# Shaping a nanobody around an anti-sigma factor antagonist

A tyrosine on a helix sits at the center of this site, with a strand on one side and an acidic helix end and loop on the other. The target is an anti-sigma factor antagonist from Alphaproteobacteria, possibly one domain of it, and the binder is a nanobody. All structures are computed, and every statement about binding comes from a predicted score for the interface, not a measurement.

Target: MNHNKRFSMKYAIDSTPEKIYITIEGRLTYTDYNTFNYITNAIGEYDNQQCVIDLAEVDFIDSAGLGMLLLARDKVSKNKGQIIIKSPQGQVNKMLELSKFDTIFLIER

Starting nanobody: QVQLQESGGGLVQPGGSLRLSCAASGDVSRILMIGWYRQSPGKQRELVATIGRKGSTYHVYSVKGRFTISRENAKNAWYLQMNSLKPEDTGVYYCHAIVNRGPDSWGQGTQVTVSS

Predicted structure:
């Protein structure tokens, strides 16, 4: 049975000069690249800003999605900020572990 | 809440120019990012260009060098200058806002038709 889903990435942003908190829901895959890039253009508007990417409601990530997280890290680092990946679940957590993202991100489970 | 109103669409010949405008009202201080999207017949809505609060811009490859997103600080208004228009640029153009601590906002759309 083919079960094609409307897998739009949903998001919410809470930003202050000290912290930008990005909540993502759904999927983080190649088809979400332009949307993800759009929302992460808010990253780096302030120096030393902490960036939290909350993945608690993300149920699937592919290799392009992992690359998108790396791009977000680059934007944060350019402004001397800190990035935290928060609450990866299921397949997403497994992908982060297999890709050894704990070695290059602070992950809060 | 943030409300967005587009204007400036129309019919233009290939090689021509149009300037789209997006005016914001409501909780405009909460706008984090403005983007322009377009939707061609039978296709999904796609991002065209974005601009941040500090004025940083991004343009997708297919419009880079031809389209320019910009901002008018004094009026809560944003523009998409579209030059060297091609038939493939035809579609409905939507202004979009990412809103701090609130839902995104979409305009109603403005039609751009590029044909001889």
């Amino acid at each position: 049975m083919n079960h094609n889903k409307r897998f739009s990435m949903k998001y919410a942003i809470d930003s202050t000069p000290e912290k930008i908190y990005i909540t993502i829901e759904g999927r983080l895959t190649y088809t979400d690249y332009n949307t993800f890039n759009y929302i992460t253009n808010a990253i780096g508007e302030y120096d030393n800003q902490q960036c939290v990417i909350d993945l608690a409601e993300v149920d699937f990530i592919d290799s392009a999605g992992l690359g998108m997280l790396l791009l977000a890290r680059d934007k944060v680092s350019k402004n001397k900020g800190q990035i935290i990946i928060k609450s990866p679940q299921g397949q997403v957590n497994k992908m982060l572990e297999l890709s050894k993202f704990d070695t290059i991100f602070l992950i809060e489970r | 809440q943030v409300q967005l109103q587009e204007s400036g669409g129309g019919l233009v010949q290939p090689g021509g120019s149009l300037r789209l405008s997006c005016a914001a009202s409501g909780d405009v201080s909460r706008i984090l990012m403005i983007g322009w999207y377009r939707q061609s017949p039978g296709k999904q809505r796609e991002l065209v260009a974005t601009i941040g609060r500090k004025g940083s811009t991004y343009h997708v490859y297919s419009v880079k060098g031809r389209f320019t997103i910009s901002r008018e600080n004094a009026k809560n208004a944003w523009y998409l200058q579209m030059n060297s228009l091609k038939p493939e640029d035809t579609g409905v153009y939507y202004c979009h806002a990412i809103v701090n601590r609130g839902p995104d906002s979409w305009g109603q759309g403005t039609q751009v038709t590029v044909s001889s």

Numbering is sequential along each chain, with no antibody scheme. That tyrosine is the target's Y38, initially surrounded by the binder's M33, Y37, L47, T50, H96 and I98. Each step mutates the running best, at first the starting nanobody, and is compared with it.

## Step 1: I34M + I98L + D104E

What do three conservative swaps do? The score is essentially level, and the running best stays. Position 34 in CDR1 only grazes the target's Y38 either way. In CDR3, L98 keeps target Y11, I13 and I39 but leaves Y38, while E104 still hydrogen-bonds to Y11 without lying against it. The backbones of binder G35 and H96 also lose their bonds to Y38. The contacts don't explain why these losses go unpenalized.

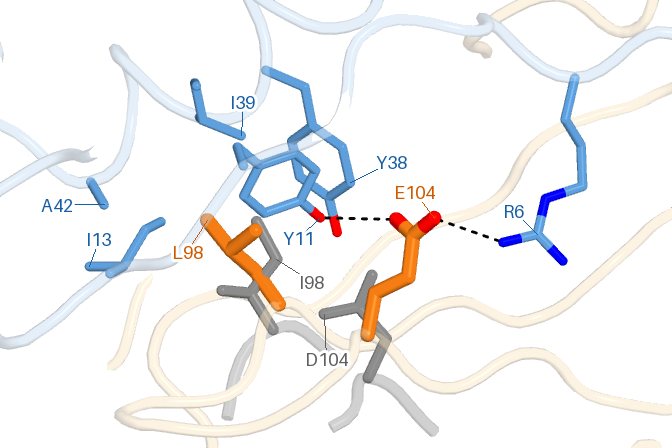
I98L and D104E near target Y11, I13 and Y38, with old side chains gray, new ones orange and target residues blue. Here and below, any dashes link polar atoms that lie close in one sampled model; only those that persist from model to model count as bonds in the text.

## Step 2: N100Q

How does a longer amide fare in CDR3? Predicted affinity decreases sharply, and N100Q is dropped. N100 rests on the target's S15 and hydrogen-bonds to its backbone, whereas the variant cannot be placed reliably. In this setting, the extra methylene may misalign the amide.

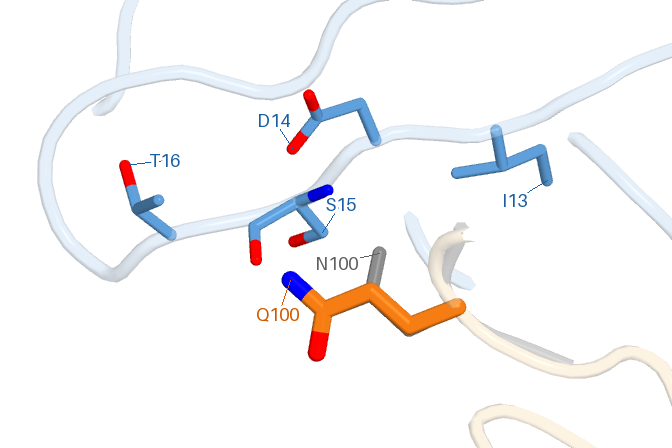
N100Q, laid onto the earlier pose, near target D14 and S15.

## Step 3: I34F + I98W + D104F

What happens with three aromatic side chains? The variant is far inferior by the score and is discarded. No dependable complex emerges. I98 normally fits among the target's Y11, I13, Y38 and I39, where tryptophan may be too bulky, and F104 cannot reproduce the hydrogen bond to Y11. F34 could disturb the nanobody's core, but no single cause is isolated.

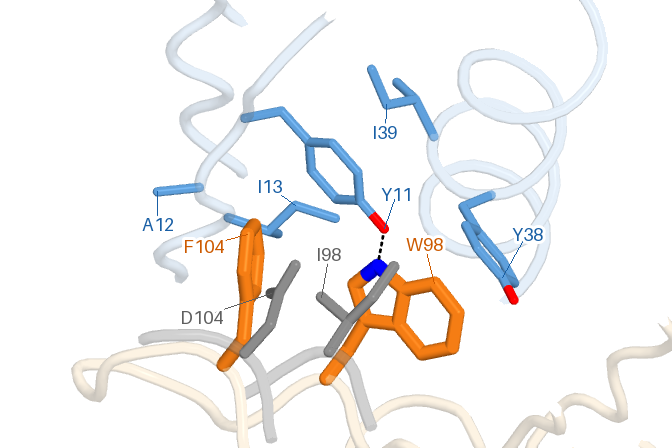
I98W and D104F near target Y11, I13 and I39.

## Step 4: G35L

What does leucine do in place of this CDR1 glycine? The predicted effect is strongly negative, so glycine stays. Its backbone hydrogen-bonds to the target's Y38, and with leucine the binding mode becomes uncertain. A side chain here probably takes space the tyrosine needs.

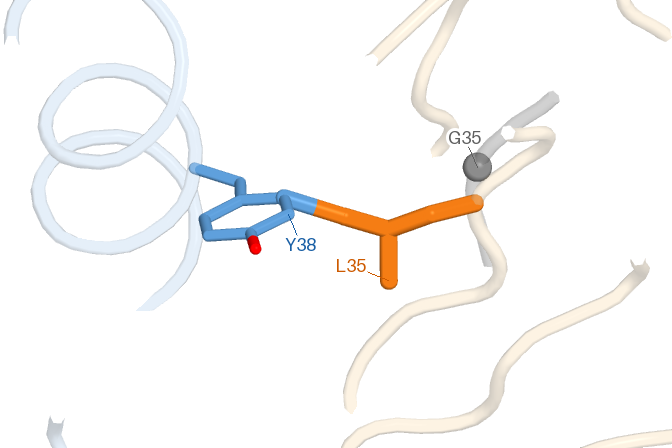
G35L beside target Y38.

## Step 5: H96I

How does isoleucine compare with histidine at the base of CDR3? It is computed to be highly unfavorable and is not kept. H96 lies against the target's Y38 and hydrogen-bonds to it through both backbone and side chain. Isoleucine lacks the polar ring and may fit poorly, but without a trustworthy pose the cause stays open.

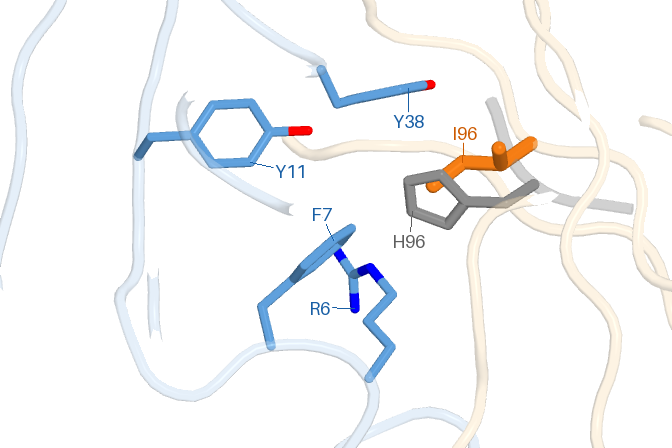
H96I near target Y11 and Y38.

## Step 6: R101E

What follows a charge reversal in CDR3? Predicted affinity decreases steeply, and arginine remains. R101 pairs backbone to backbone with the target's I13 and forms a salt bridge with D14. The variant has no convincing pose, plausibly because two carboxylates would repel each other at the strand edge.

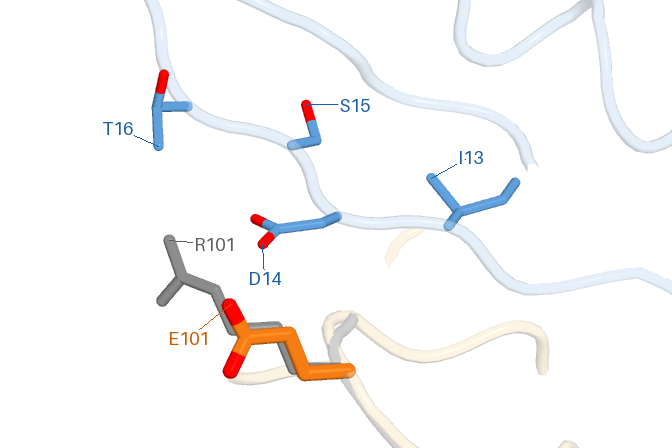
R101E, laid onto the earlier pose, near target I13 and D14.

## Step 7: R53N + I98K + N100Q

How do CDR2 and CDR3 respond to these three together? The combination is much inferior by the score and is set aside. The modelled complex is unreliable. R53N gives up a salt bridge to the target's E45, and I98K brings charge into a hydrophobic patch. Since N100Q alone is already very costly, this says little about the other two.

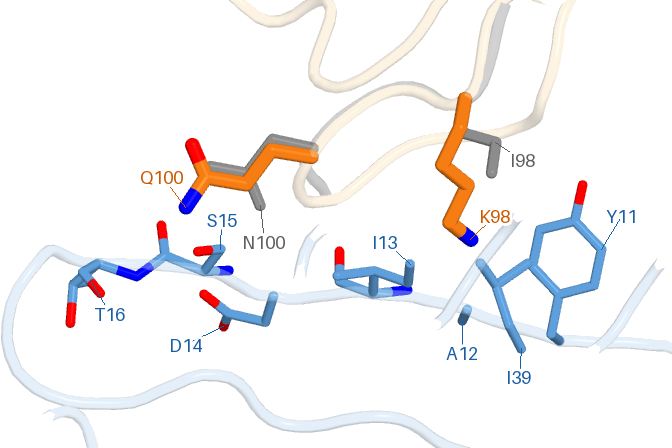
I98K and N100Q, laid onto the earlier pose, near target Y11, I13 and S15.

## Step 8: T50K

What does lysine do at the start of CDR2? Its predicted effect is severely negative, so T50 stays. Threonine touches the target's Y38 and hydrogen-bonds to N41, while the lysine variant finds no clear placement. A long, charged chain is probably hard to accommodate here.

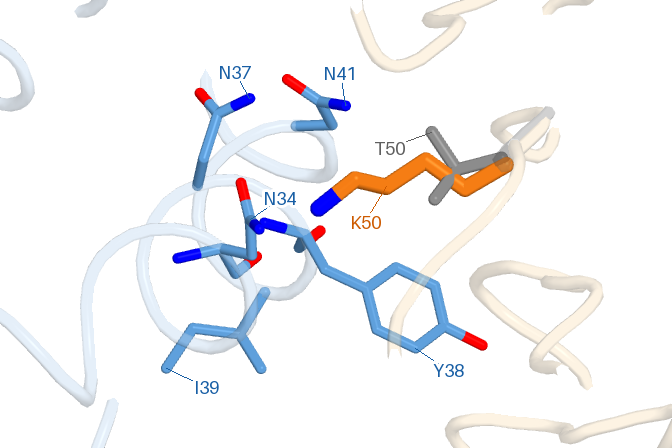
T50K, laid onto the earlier pose, near target Y38 and N41.

## Step 9: R53N

What does this CDR2 mutation do alone? Predicted affinity increases, and the variant becomes the running best. R53 lies along the target's E45 and forms a salt bridge with it, whereas N53 only brushes it. The contacts don't explain the gain, though an exposed salt bridge may barely repay the cost of immobilizing arginine.

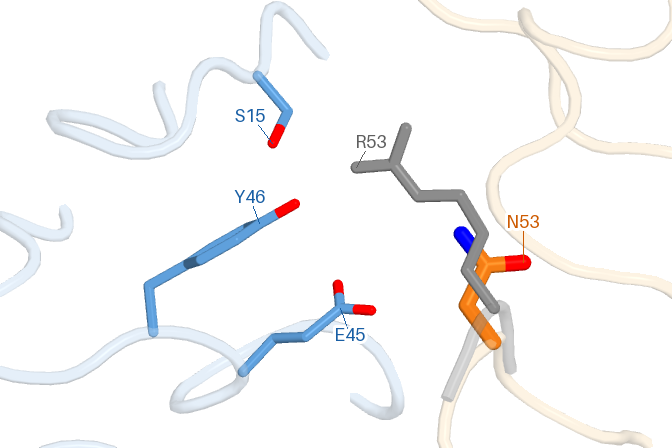
R53N near target E45 and Y46.

## Step 10: H96V + P103G + D104E

What comes of changing both ends of CDR3? The set is computed to be favorable, and all three carry forward. V96 keeps the backbone bond and close contact with the target's Y38, losing the side-chain bond. E104 engages target Y11 as aspartate does, and position 103 has no lasting contact either way.

Elsewhere, the backbones of binder M33 and L47 gain bonds to target Y38 and N34, respectively. L47 also reaches target N37, while I98 leaves I39. A smaller residue and a more flexible loop may seat the helix better, but the credit is shared. Histidine's ring is evidently dispensable here, so the H96I result may reflect size or context.

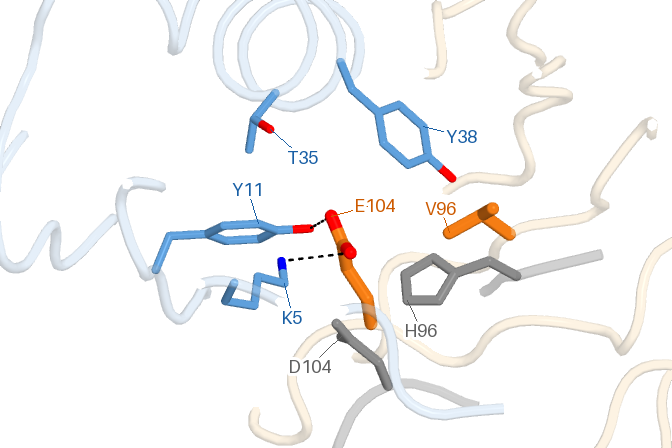
H96V and D104E near target Y38 and Y11.

## Step 11: G55R + S56G + N100Q

How does a reworked CDR2 tip combine with glutamine in CDR3? The variant is superior by the score and becomes the running best. G55 hardly meets the target, but R55 lies against its G44 and hydrogen-bonds to the G44 backbone, E45 and N79. G56 gives up serine's bond to E45, and Q100 loses the S15 backbone bond, only skimming target S15 and Y46.

The pose shifts: binder L32 moves from target I13 and S15 to E45 and Y46, while M33 gains E45 and loses its backbone bond to Y38. Arginine's reach is a plausible, unisolated source of the gain. N100Q, so costly earlier, apparently depends on its surroundings.

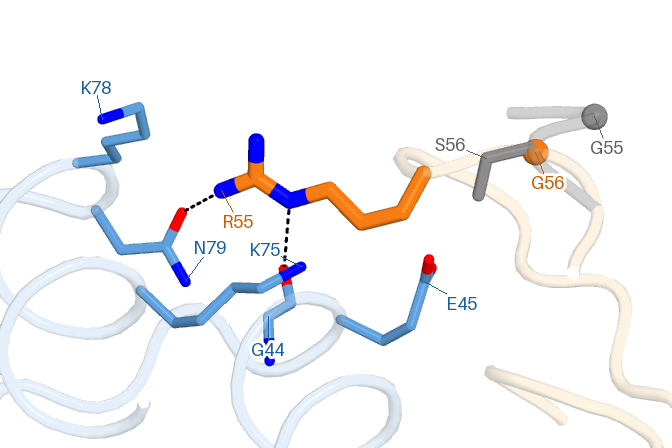
G55R and S56G near target G44, E45 and N79, with the old binder laid onto the new pose.

## Step 12: K54V

What happens when a CDR2 lysine becomes valine? The predicted effect is positive, and V54 joins the running best. K54 touches the target's E45 and forms a salt bridge with D47. Valine keeps the backbone bond to E45 and instead rests against Y46, whose ring suits a nonpolar neighbor.

The pose moves again. Binder L32 returns from E45 and Y46 to I13, and the M33 and G35 backbones regain bonds to target Y38, although binder Q44 loses one to target S8. Better seating around Y38 may contribute, and R55 now pairs with D47.

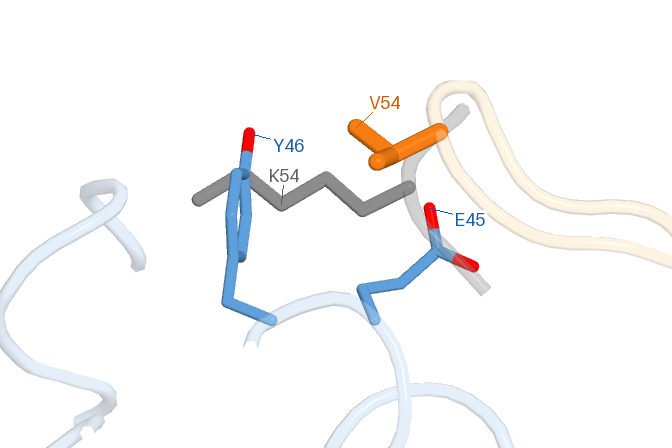
K54V near target E45 and Y46, with the old binder laid onto the new pose.

## Step 13: L32V

What does a shorter side chain do in CDR1? Predicted affinity decreases greatly, and leucine is retained. L32 reaches the target's I13 and S15, but V32 meets E45 instead, as does V54 in the shifted pose. Backbone bonds vanish from binder M33 and G35 to target Y38, and from binder R45 to target N34. Leucine's shape may help hold the whole interface in register.

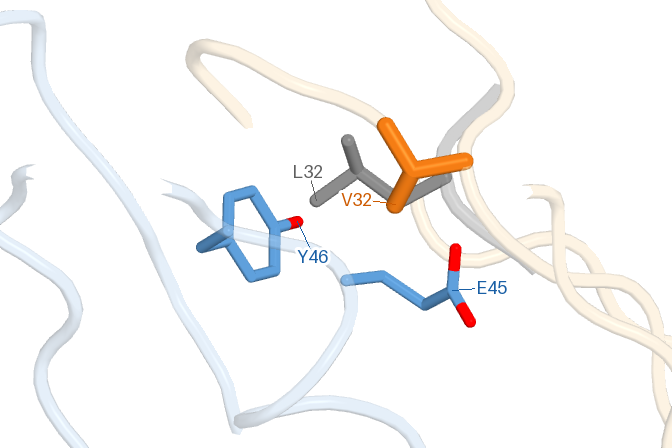
L32V near target E45 and Y46, with the old binder laid onto the new pose.

## Step 14: G52A

What difference does one methyl group make in CDR2? It is computed to be very unfavorable, so G52 stays. Glycine only grazes the target's E45, yet the alanine variant yields no credible complex. Direct contacts don't explain this; the loop may need glycine's small size or backbone freedom.

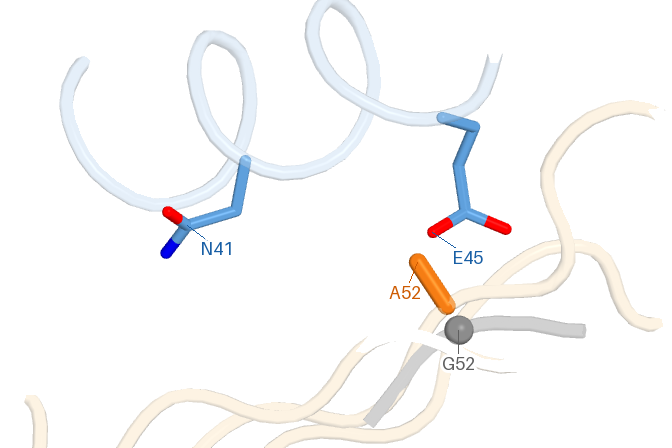
G52A, laid onto the earlier pose, near target N41 and E45.

## Step 15: L32M + R55Y + G103F

How does one mutation in each CDR play out? By the score the result is far inferior, and none is kept. Its placement is uncertain. Tyrosine cannot replace R55's salt bridge to the target's D47, methionine reshapes the contact with I13 and S15, and phenylalanine adds bulk where glycine skims Y11 and A12. Any of these could be responsible.

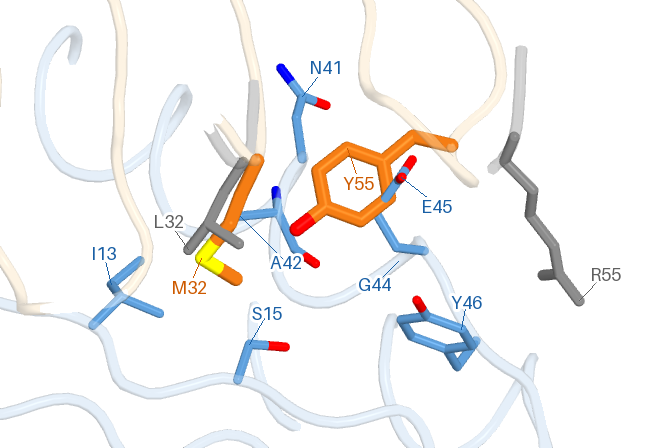
L32M and R55Y, laid onto the earlier pose, near target I13, S15 and E45.

## Step 16: L32Y + R55K + A97V

What do two larger side chains and an exchange of basic residues bring? The predicted effect is heavily negative, leaving the running best unchanged. Y32 touches and hydrogen-bonds to the target's S15 and A42, but loses I13. K55 keeps the D47 salt bridge without the bonds to E45 and N79, and position 97 remains marginal to Y38. As the pose shifts, binder Q100 loses target D14 and L47 loses its backbone bond to N34. These scattered losses seem to outweigh tyrosine's new bonds.

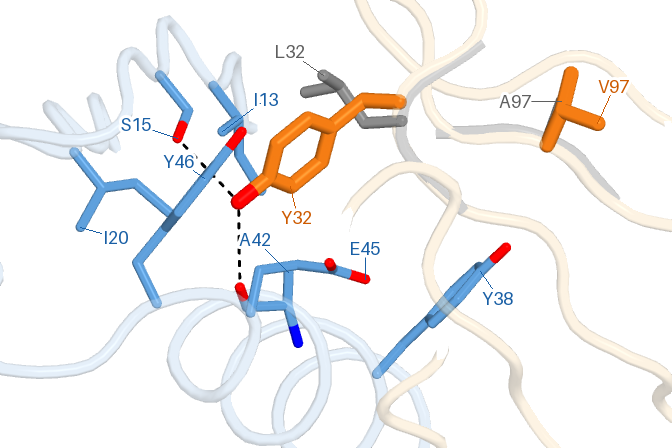
L32Y and A97V near target S15, Y38 and A42.

## Step 17: R55G + I98L + Q100N

What if two positions revert while I98 becomes leucine? Predicted affinity decreases drastically, and the set is dropped. No reliable pose remains. Glycine removes R55's reach to the target's D47 and N79, and asparagine shortens an amide that now bonds to D14 and the S15 backbone. I98L is tolerated within step 1, so the reversions are likelier causes, though neither is isolated.

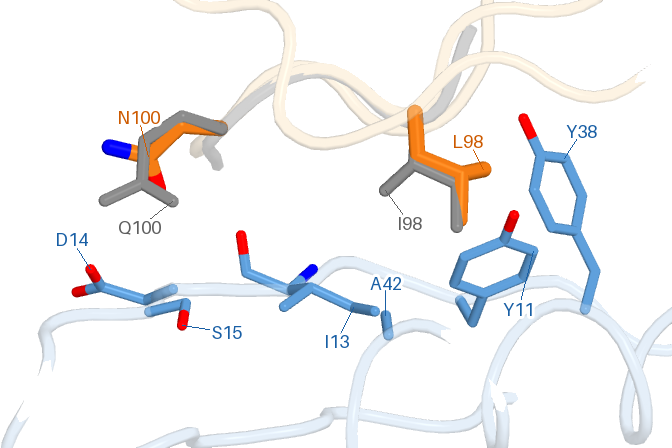
I98L and Q100N, laid onto the earlier pose, near target I13, D14 and S15.

## Step 18: G35A

How does alanine fare at this CDR1 position? It is computed to be strongly unfavorable, and G35 remains. Glycine's backbone bonds to the target's Y38, while the variant cannot be positioned with confidence. Together with G35L, this suggests that even a methyl group crowds the tyrosine.

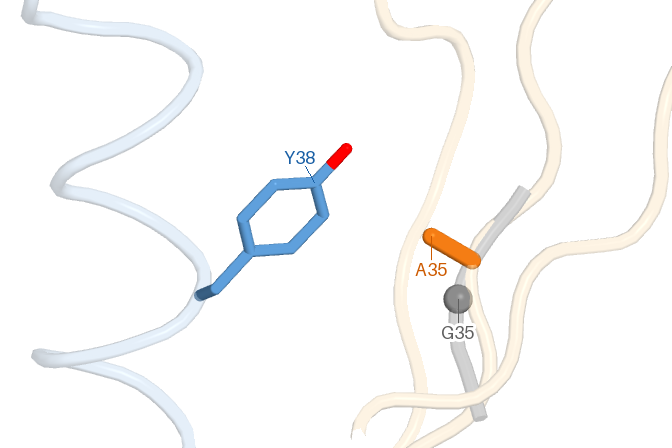
G35A beside target Y38.

## The resulting design

The overall best comes from step 12 and carries R53N + K54V + G55R + S56G + H96V + N100Q + P103G + D104E. It is far superior to the start by the score, and its interface is predicted with confidence.

Final nanobody: QVQLQESGGGLVQPGGSLRLSCAASGDVSRILMIGWYRQSPGKQRELVATIGNVRGTYHVYSVKGRFTISRENAKNAWYLQMNSLKPEDTGVYYCVAIVQRGGESWGQGTQVTVSS

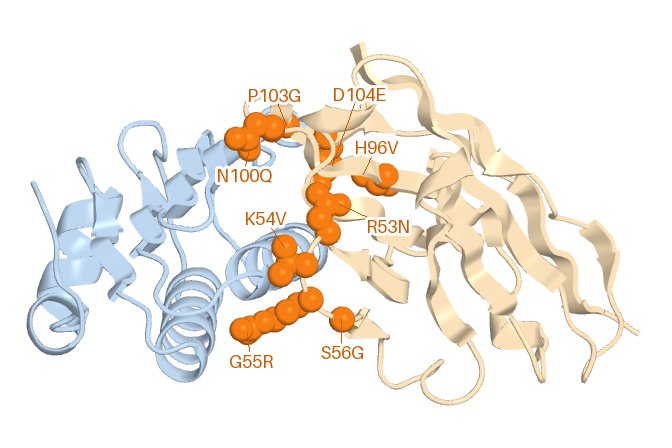
The whole final complex, with the target pale blue, the binder pale orange and side chains that differ from the start as orange spheres.

## What this target wants

The predictions favor a close-fitting pocket for the target's Y38: glycine at binder position 35, a small polar T50, and M33, Y37, L47, V96 and I98 around the ring, with backbone groups supplying hydrogen bonds.

Along the target's strand, they favor L32 and I98 against I13, an acidic residue at 104 bonding to Y11, and a positive R101 facing D14. Position 100 carries an amide whose preferred length seems to depend on the pose.

Around the target's E45, Y46 and D47, they favor a flexible G52, a neutral N53, a nonpolar V54 and an arginine at 55 that reaches both D47 and N79. Positive charge is not rewarded everywhere on this acidic patch, since removing it at 53 and at 54 increases predicted affinity.

They disfavor side chains at 35 and 52, lysine at 50, valine at 32 and negative charge at 101. Isoleucine at 96 fares badly in the starting design, and so does every set that adds aromatic bulk, though those sets cannot single out a residue.